Side-chain changes in a nanobody against a cupin domain-containing protein

The starting design is a 119-residue nanobody that sits against strands and adjoining loops of its target, a cupin domain-containing protein from Actinomycetes. Structures and binding outcomes alike are computer predictions, not measurements.

Target sequence: MMEKIEEPVADAVVRWHPAEQGGRRTGPPTAPVYMATAVFVLGGDDEVRPGWPGSAEQFSILLQKIGEFEDDIWTCLVGFLVPESVRPHLHPGATLLVLEGPHTVATARITTVLLPEGVE

Starting nanobody: EVQLVESGGGVVQPGGSLRLSCAASGFTLDDLTMSWVRQAPGKGPEWVSWIIGKKGGTFYADSVKGRFTISRDNSKNTLYLQMNSLRPEDTALYYCATDDFNYFPFISSSQGTLVTVSS

Predicted complex (target, then binder):
């Protein structure tokens, strides 16, 4: 469907979790742009409770593979369906868990935030 | 007991160099993702660098790219940060951590090592 992210907001490194740890049974996705639910890892007591991460505020993340660092570690362009909603949390070093339903399938770490430019 | 202990900080003039060390005990660094983070006085923490995966790929914040080099020596279970061409804005408490990128186990130093760049 989507061939590339139109307005990427960041670069990230993404580690795909192994199936025995809840990752995708078929391995990393093959679509040009992968969309899923994600939550930011902000710390705090809630992160040790049974409802987490599904109980946290969720965002629709877009991942576009731009390189492969190791078999299960990608470099990606990152987008969000509602970019304004993630701005308070989006900084280099920010961590997100990528979810498919109740399963955490990947961890993403922001490396560069792509700032909106006024002229370009 | 799992620990990360930093060393190598100090006072240096602009343009100088320092090498920070982060010794791990109670666990092995192996192919864990490790990071350096710094916090200037009165500021929030700023990610500096990562070393990721078995191949030890390296990533840097734009503010330090070309001047800092992250590395690890698994035989000594130690992470390093070589800092060259230091600037006053590099003044900060530097600390190392594993992080959530390794899927759940998180270990972070609470001490850090102070780097002051001043004439």

Numbering runs sequentially along each chain and follows no antibody scheme. The binder's Trp50, Phe59 and Phe101 gather around target Val13, and its Trp47 rests on target Pro92 and Gly93. Binder Asp99 forms a salt bridge with target Arg109, while binder Lys54 and Lys55 make backbone hydrogen bonds to target Glu70. Each variant is made from the best design so far, the incumbent, and compared with it.

The first variant changes isoleucine 52 to tyrosine and glycine 57 to tyrosine. Ile52 lies against target Phe69 and Ile73, and Gly57 grazes Phe69. The pair weakens the predicted association, and the incumbent stays. No reliable pose emerges. One of the added rings may crowd the interface, but neither is tested alone.

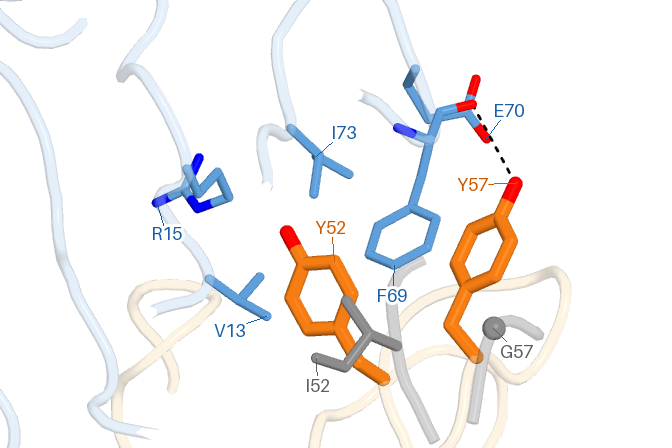
Isoleucine 52 and glycine 57 to tyrosine, with old side chains in gray, new ones in orange, and target residues including Phe69, Glu70 and Ile73 in blue. The close-ups each come from a single predicted structure, whose polar contacts are dashed; the text counts only contacts that most of the models share.

The next changes are tryptophan 50 to glutamine and isoleucine 52 to glycine. Trp50 covers target Val13, Arg109 and Thr111, and Ile52 meets target Phe69 and Ile73. With both installed, the nanobody is expected to be an inferior binder. It cannot be placed with confidence, plausibly because both changes remove nonpolar surface.

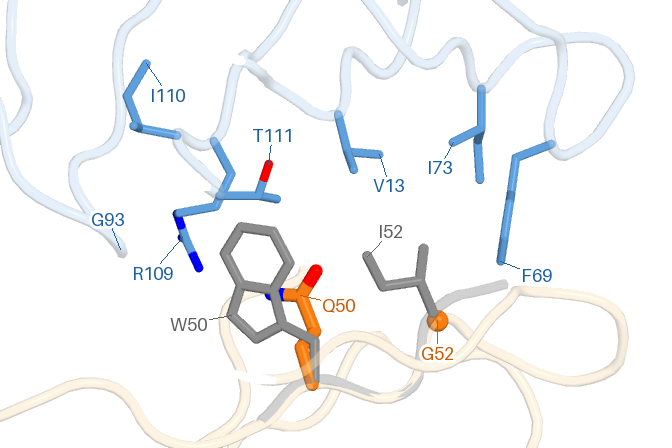
Tryptophan 50 to glutamine and isoleucine 52 to glycine, laid onto the earlier pose near target Val13, Ile73 and Arg109.

Asparagine 102 to glycine comes with proline 105 to arginine. Asn102 brushes target Arg15, and Pro105 has no lasting contact. The variant roughly keeps its predicted affinity and is not adopted. Gly102 makes a backbone hydrogen bond to target Thr107 and Arg105 just reaches target Glu47, apparently with little net benefit.

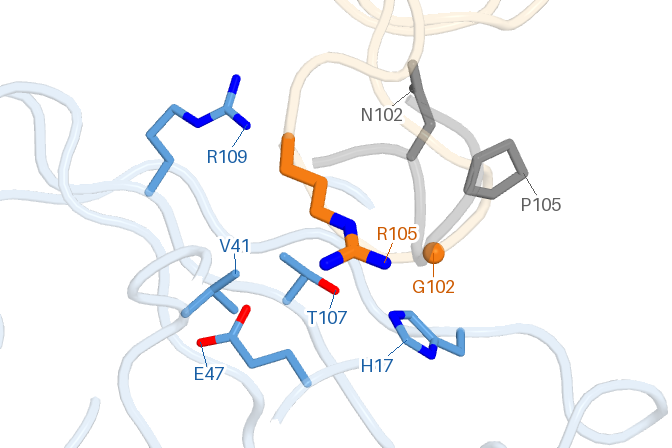
Asparagine 102 to glycine and proline 105 to arginine near target Glu47 and Thr107, with the old binder laid onto the new pose.

Phenylalanine 59 to tyrosine adds a hydroxyl to a ring seated among target Val13, Phe69, Thr75 and Thr111. The computed binding outcome is a loss. The pose is uncertain, but this largely nonpolar patch may lack the room or the hydrogen-bond partner that a hydroxyl needs.

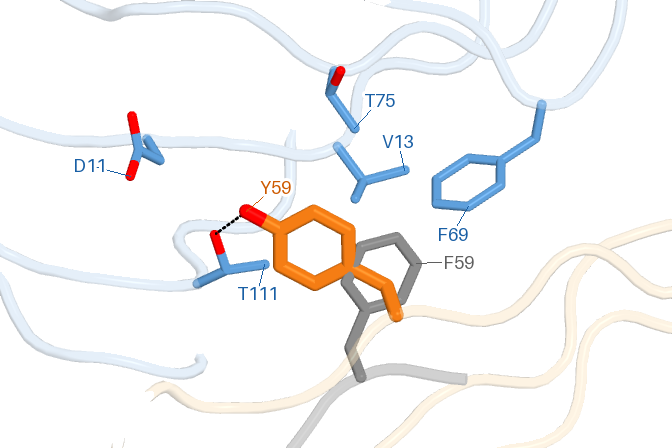
Phenylalanine 59 to tyrosine among target Val13, Phe69, Thr75 and Thr111.

Glycine 53 to lysine is paired with phenylalanine 101 to serine. Gly53 skims target Glu70 and Ile73, while Phe101 contacts target Val13, Val14, Arg15, Thr107 and Arg109. The prediction is a loss, with no dependable pose. Removing so well-surrounded a ring is a likely cost, although the loop may also need glycine's flexibility.

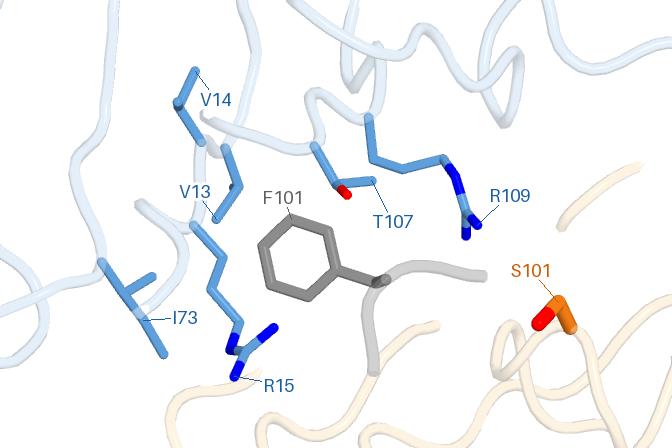
Phenylalanine 101 to serine, laid onto the earlier pose beside target Val13, Arg15, Thr107 and Arg109.

Proline 105 to arginine and phenylalanine 106 to methionine replace two residues without persistent target contacts. Together they strengthen the predicted association and enter the incumbent. Arg105 leans on target Val41, while Met106 stays free of the target. Binder Phe104 takes over from Phe101 against target Thr107, and binder Trp47 gains target Thr111, suggesting that the loop settles differently. Arg105 brings no gain alongside Gly102, so its value may depend on its neighbors, or Met106 may contribute indirectly.

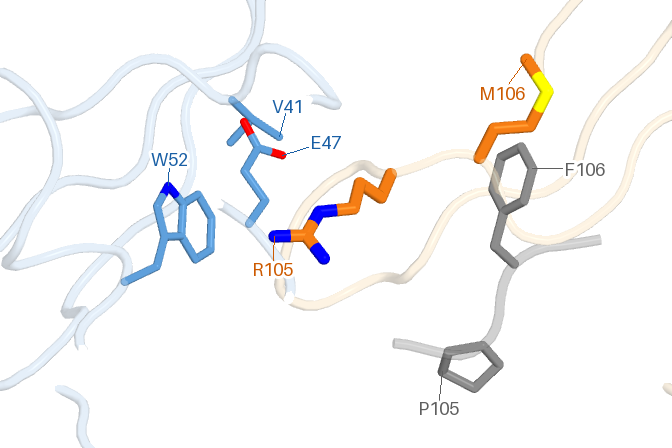
Proline 105 to arginine and phenylalanine 106 to methionine near target Val41, Glu47 and Trp52, with the old binder laid onto the new pose.

Glycine 53 to glutamate accompanies phenylalanine 59 to alanine. Gly53 lightly touches target Glu70, and Phe59 rests on target Val13, Phe69 and Thr75. With these installed, the design is predicted to be a far inferior binder. No clear pose results. Alanine probably leaves the nonpolar patch uncovered, and glutamate may repel target Glu70.

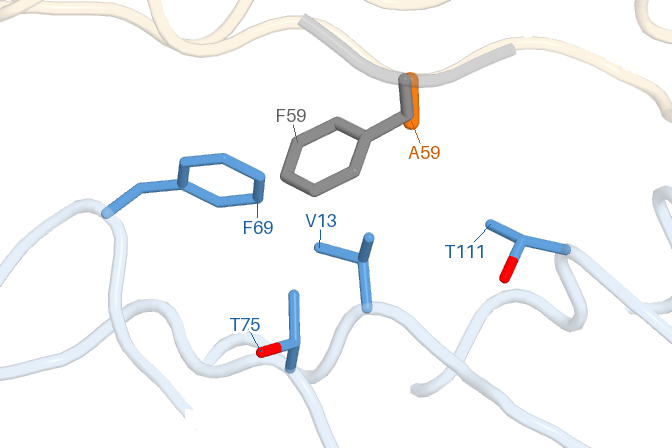
Phenylalanine 59 to alanine beside target Val13, Phe69, Thr75 and Thr111.

Another variant changes phenylalanine 59 to methionine and asparagine 102 to leucine. Phe59 occupies the same patch, while Asn102 now hydrogen-bonds to target Arg15 and makes backbone hydrogen bonds to target His17 and Thr107. The variant loses predicted affinity, and its placement is unresolved. Flexible methionine may substitute poorly for a flat ring, and leucine's side chain cannot hydrogen-bond.

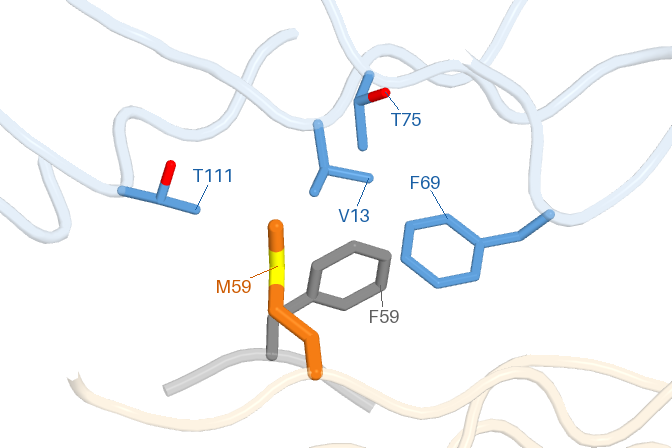
Phenylalanine 59 to methionine beside target Val13, Phe69, Thr75 and Thr111.

Tyrosine 103 to phenylalanine removes the hydroxyl from a ring lying on target His17 and Leu97. The modelled outcome is a gain, and the change is carried forward. Phe103 itself holds no stable contact, but the pose shifts. Binder Thr33 now packs against and hydrogen-bonds to target Arg109, and binder Trp50 trades target Val13 for Gly93. The binder's Phe59 and Phe101 release target Thr75 and Arg15, respectively. The benefit appears indirect, as local contacts do not explain it.

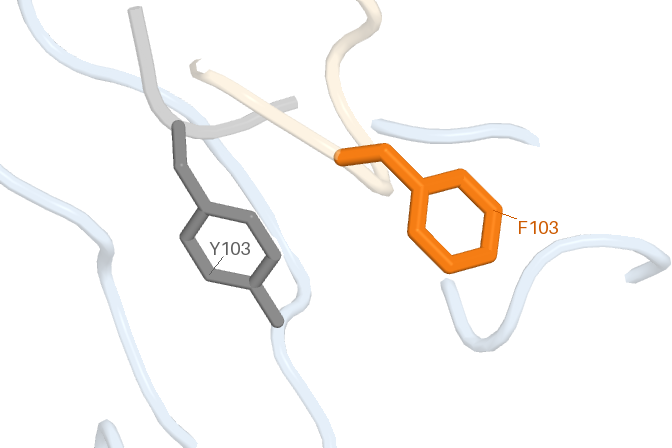
Tyrosine 103 to phenylalanine, with the old binder laid onto the new pose.

Lysine 55 to arginine is combined with aspartate 99 to tryptophan. Lys55 lies along target Glu70 and makes a backbone hydrogen bond to it, and Asp99 pairs with target Arg109. The computed verdict is a large loss, without a trustworthy pose. Arginine preserves lysine's charge, so exchanging the salt bridge for a bulky ring is the likelier cause, though it is not isolated.

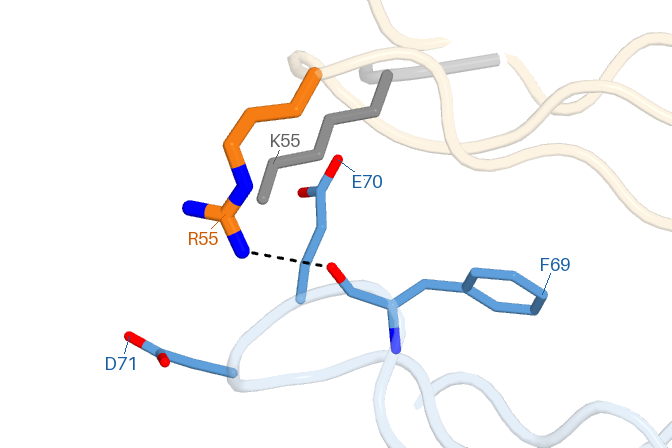
Lysine 55 to arginine near target Phe69, Glu70 and Asp71.

Threonine 33 to tyrosine comes with asparagine 102 to histidine. Thr33 holds its hydrogen bond to target Arg109, and Asn102 now only grazes target His17 and Gln21. Relative to the incumbent, the pair weakens the modelled association. Tyr33 meets target Arg15 instead of Arg109, His102 finds no regular partner, and binder Phe104 gains target Trp52. The new packing may not repay the lost hydrogen bond, or His102 may carry its own cost.

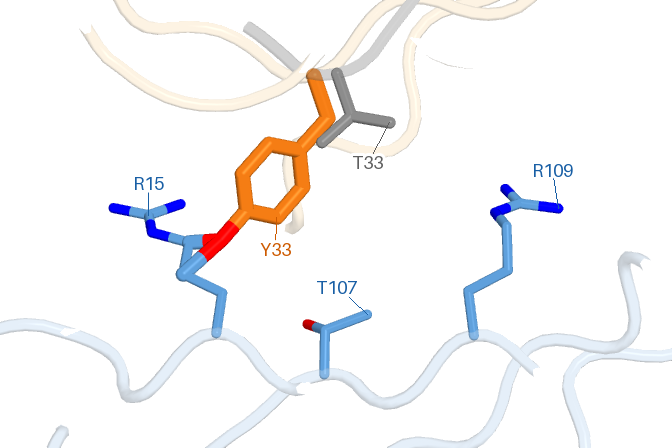
Threonine 33 to tyrosine beside target Arg15, Thr107 and Arg109.

Asparagine 102 to tyrosine alters only that residue at the edge of target His17 and Gln21. With it installed, the nanobody is expected to bind far less well. Tyr102 hydrogen-bonds to target Arg15 and lies against both it and Pro18, but the pose moves. Binder Thr33 loses target Arg109, and the contact changes that Phe103 brought to binder Trp50, Phe59 and Phe101 are reversed. The added local contacts seem to come at the expense of a better overall fit.

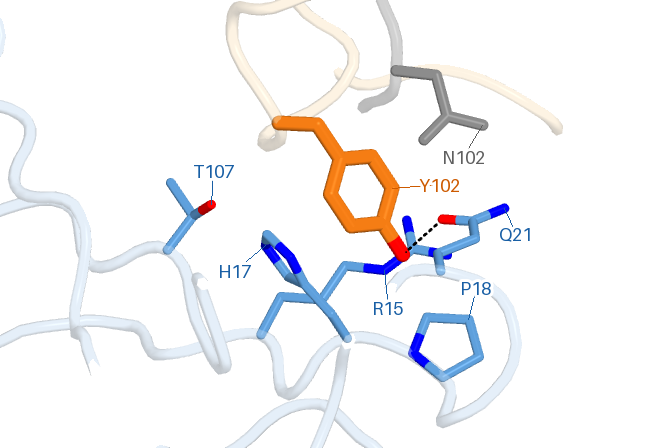
Asparagine 102 to tyrosine near target Arg15, His17 and Pro18, with the old binder laid onto the new pose.

Threonine 33 to tryptophan is paired with glycine 57 to tyrosine. Thr33 engages target Arg109, while Gly57 has no consistent contact. The variant gains predicted affinity and becomes the incumbent. Trp33 spans target Val13, Arg15, Thr107 and Arg109. Tyr57 lies on target Phe69 and Glu70 and hydrogen-bonds to the Phe69 backbone. As the pose shifts, binder Asp31 gains a salt bridge with target Arg15, and binder Ile52 moves from target Val13 to Arg15. Binder Lys54 replaces Lys55 in packing against target Glu70, and binder Trp50 leaves target Ile110.

Broad aromatic faces suit both valine and the flat ends of arginines, so either new ring may contribute. Tyr57 is tolerated here, which points toward Tyr52 as the trouble in the first variant, although the surrounding design differs.

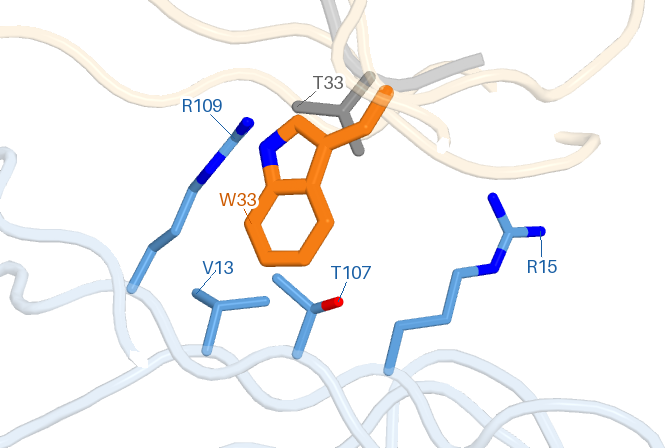
Threonine 33 to tryptophan among target Val13, Arg15, Thr107 and Arg109.

Tryptophan 33 to aspartate accompanies tryptophan 50 to tyrosine. Trp33 covers the patch between target Arg15 and Arg109, and Trp50 contacts target Gly93, Arg109 and Thr111. The predicted outcome is a large loss, and no firm pose is found. Aspartate complements the arginines in charge, but that apparently cannot make up for the aromatic surface given up at the two positions.

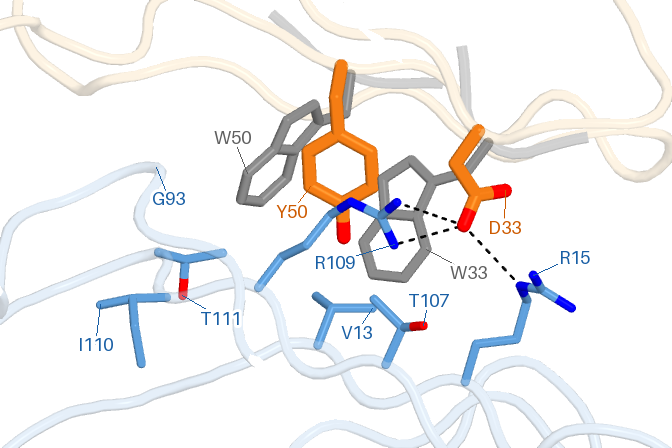
Tryptophan 33 to aspartate and tryptophan 50 to tyrosine near target Val13, Arg15, Arg109 and Thr111.

Aspartate 31 to asparagine is combined with isoleucine 52 to threonine. Asp31 makes a salt bridge and a backbone hydrogen bond with target Arg15, though it sits near the like-charged target Glu70. Ile52 rests on target Arg15 and Ile73. The prediction is a large loss, with the pose undetermined. Any relief of repulsion is probably outweighed by losing the ion pair, nonpolar packing or both.

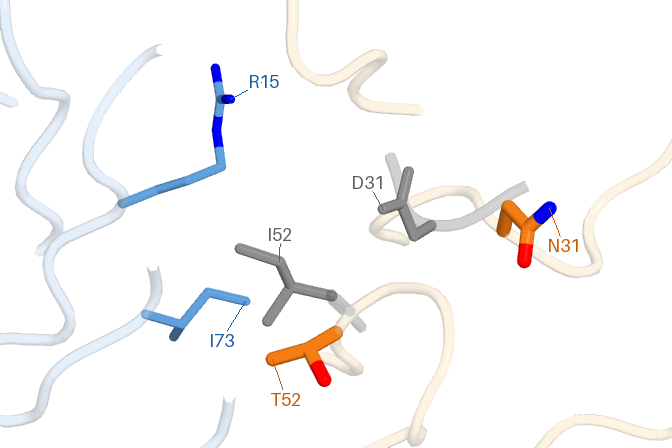
Aspartate 31 to asparagine and isoleucine 52 to threonine beside target Arg15 and Ile73.

Tryptophan 33 to aspartate and isoleucine 52 to aspartate replace two residues that share target Arg15 and also cover target Val13 and Ile73, respectively. The pair greatly weakens the computed association. No credible pose remains, again suggesting that small acids cannot stand in for large nonpolar side chains here, even beside arginines.

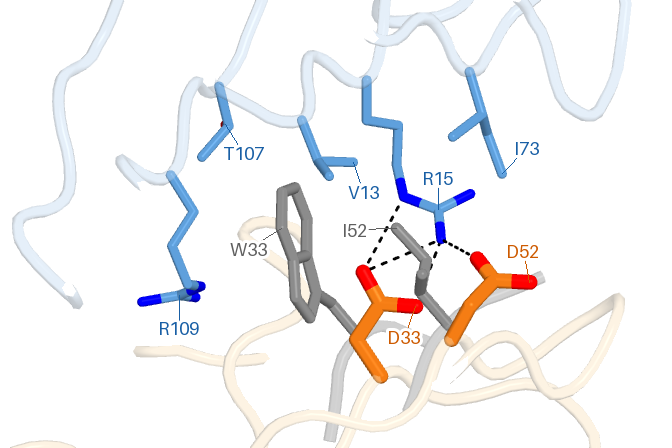
Tryptophan 33 and isoleucine 52 to aspartate near target Val13, Arg15, Ile73 and Arg109.

Serine 35 to arginine comes with isoleucine 52 to threonine. Ser35 just reaches target Arg109, and Ile52 sits on target Arg15 and Ile73. With both installed, the design is predicted to be a much poorer binder. Its position is unclear, but Arg35 could crowd and repel target Arg109, while threonine offers less nonpolar surface.

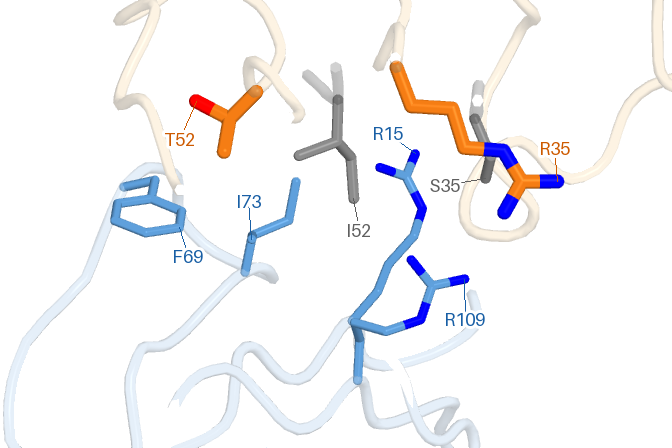
Serine 35 to arginine and isoleucine 52 to threonine near target Arg15, Ile73 and Arg109.

The best design overall carries Trp33, Tyr57, Phe103, Arg105 and Met106. It is predicted to bind far better than the starting nanobody, and its interface is modelled with confidence.

Final nanobody: EVQLVESGGGVVQPGGSLRLSCAASGFTLDDLWMSWVRQAPGKGPEWVSWIIGKKGYTFYADSVKGRFTISRDNSKNTLYLQMNSLRPEDTALYYCATDDFNFFRMISSSQGTLVTVSS

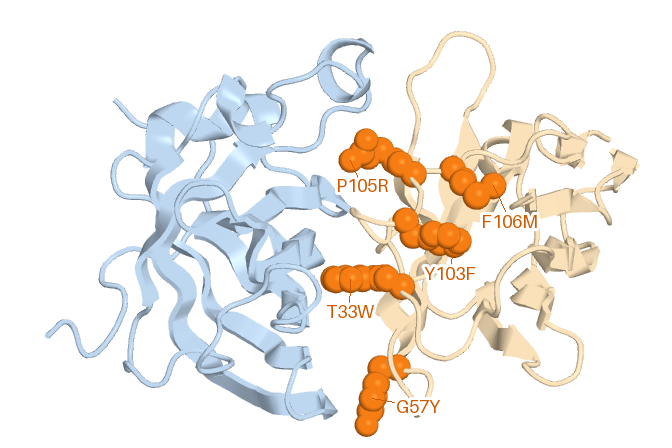
The final complex, with the target in pale blue, the binder in pale orange and side chains that differ from the start as orange spheres.

The predictions favor a binder that covers the target's strands with aromatic and nonpolar side chains. Binder Trp33 lies between target Arg15 and Arg109, binder Trp47 and Trp50 surround target Gly93, and binder Ile52 covers target Ile73. Binder Tyr57 and Phe59 share target Phe69, and binder Phe101 ends up against target Trp52. Acids are favored where they form salt bridges, binder Asp31 with target Arg15 and binder Asp99 with target Arg109, while binder positions 54 and 55 supply backbone hydrogen bonds to target Glu70.

Single changes support phenylalanine over tyrosine at binder positions 59 and 103, and asparagine over tyrosine at 102. With less certainty, because the changes come in pairs, the predictions disfavor smaller or more polar replacements for the binder's Trp33, Trp50, Ile52 and Phe101, removal of either bridging acid, and a positive charge beside target Arg109.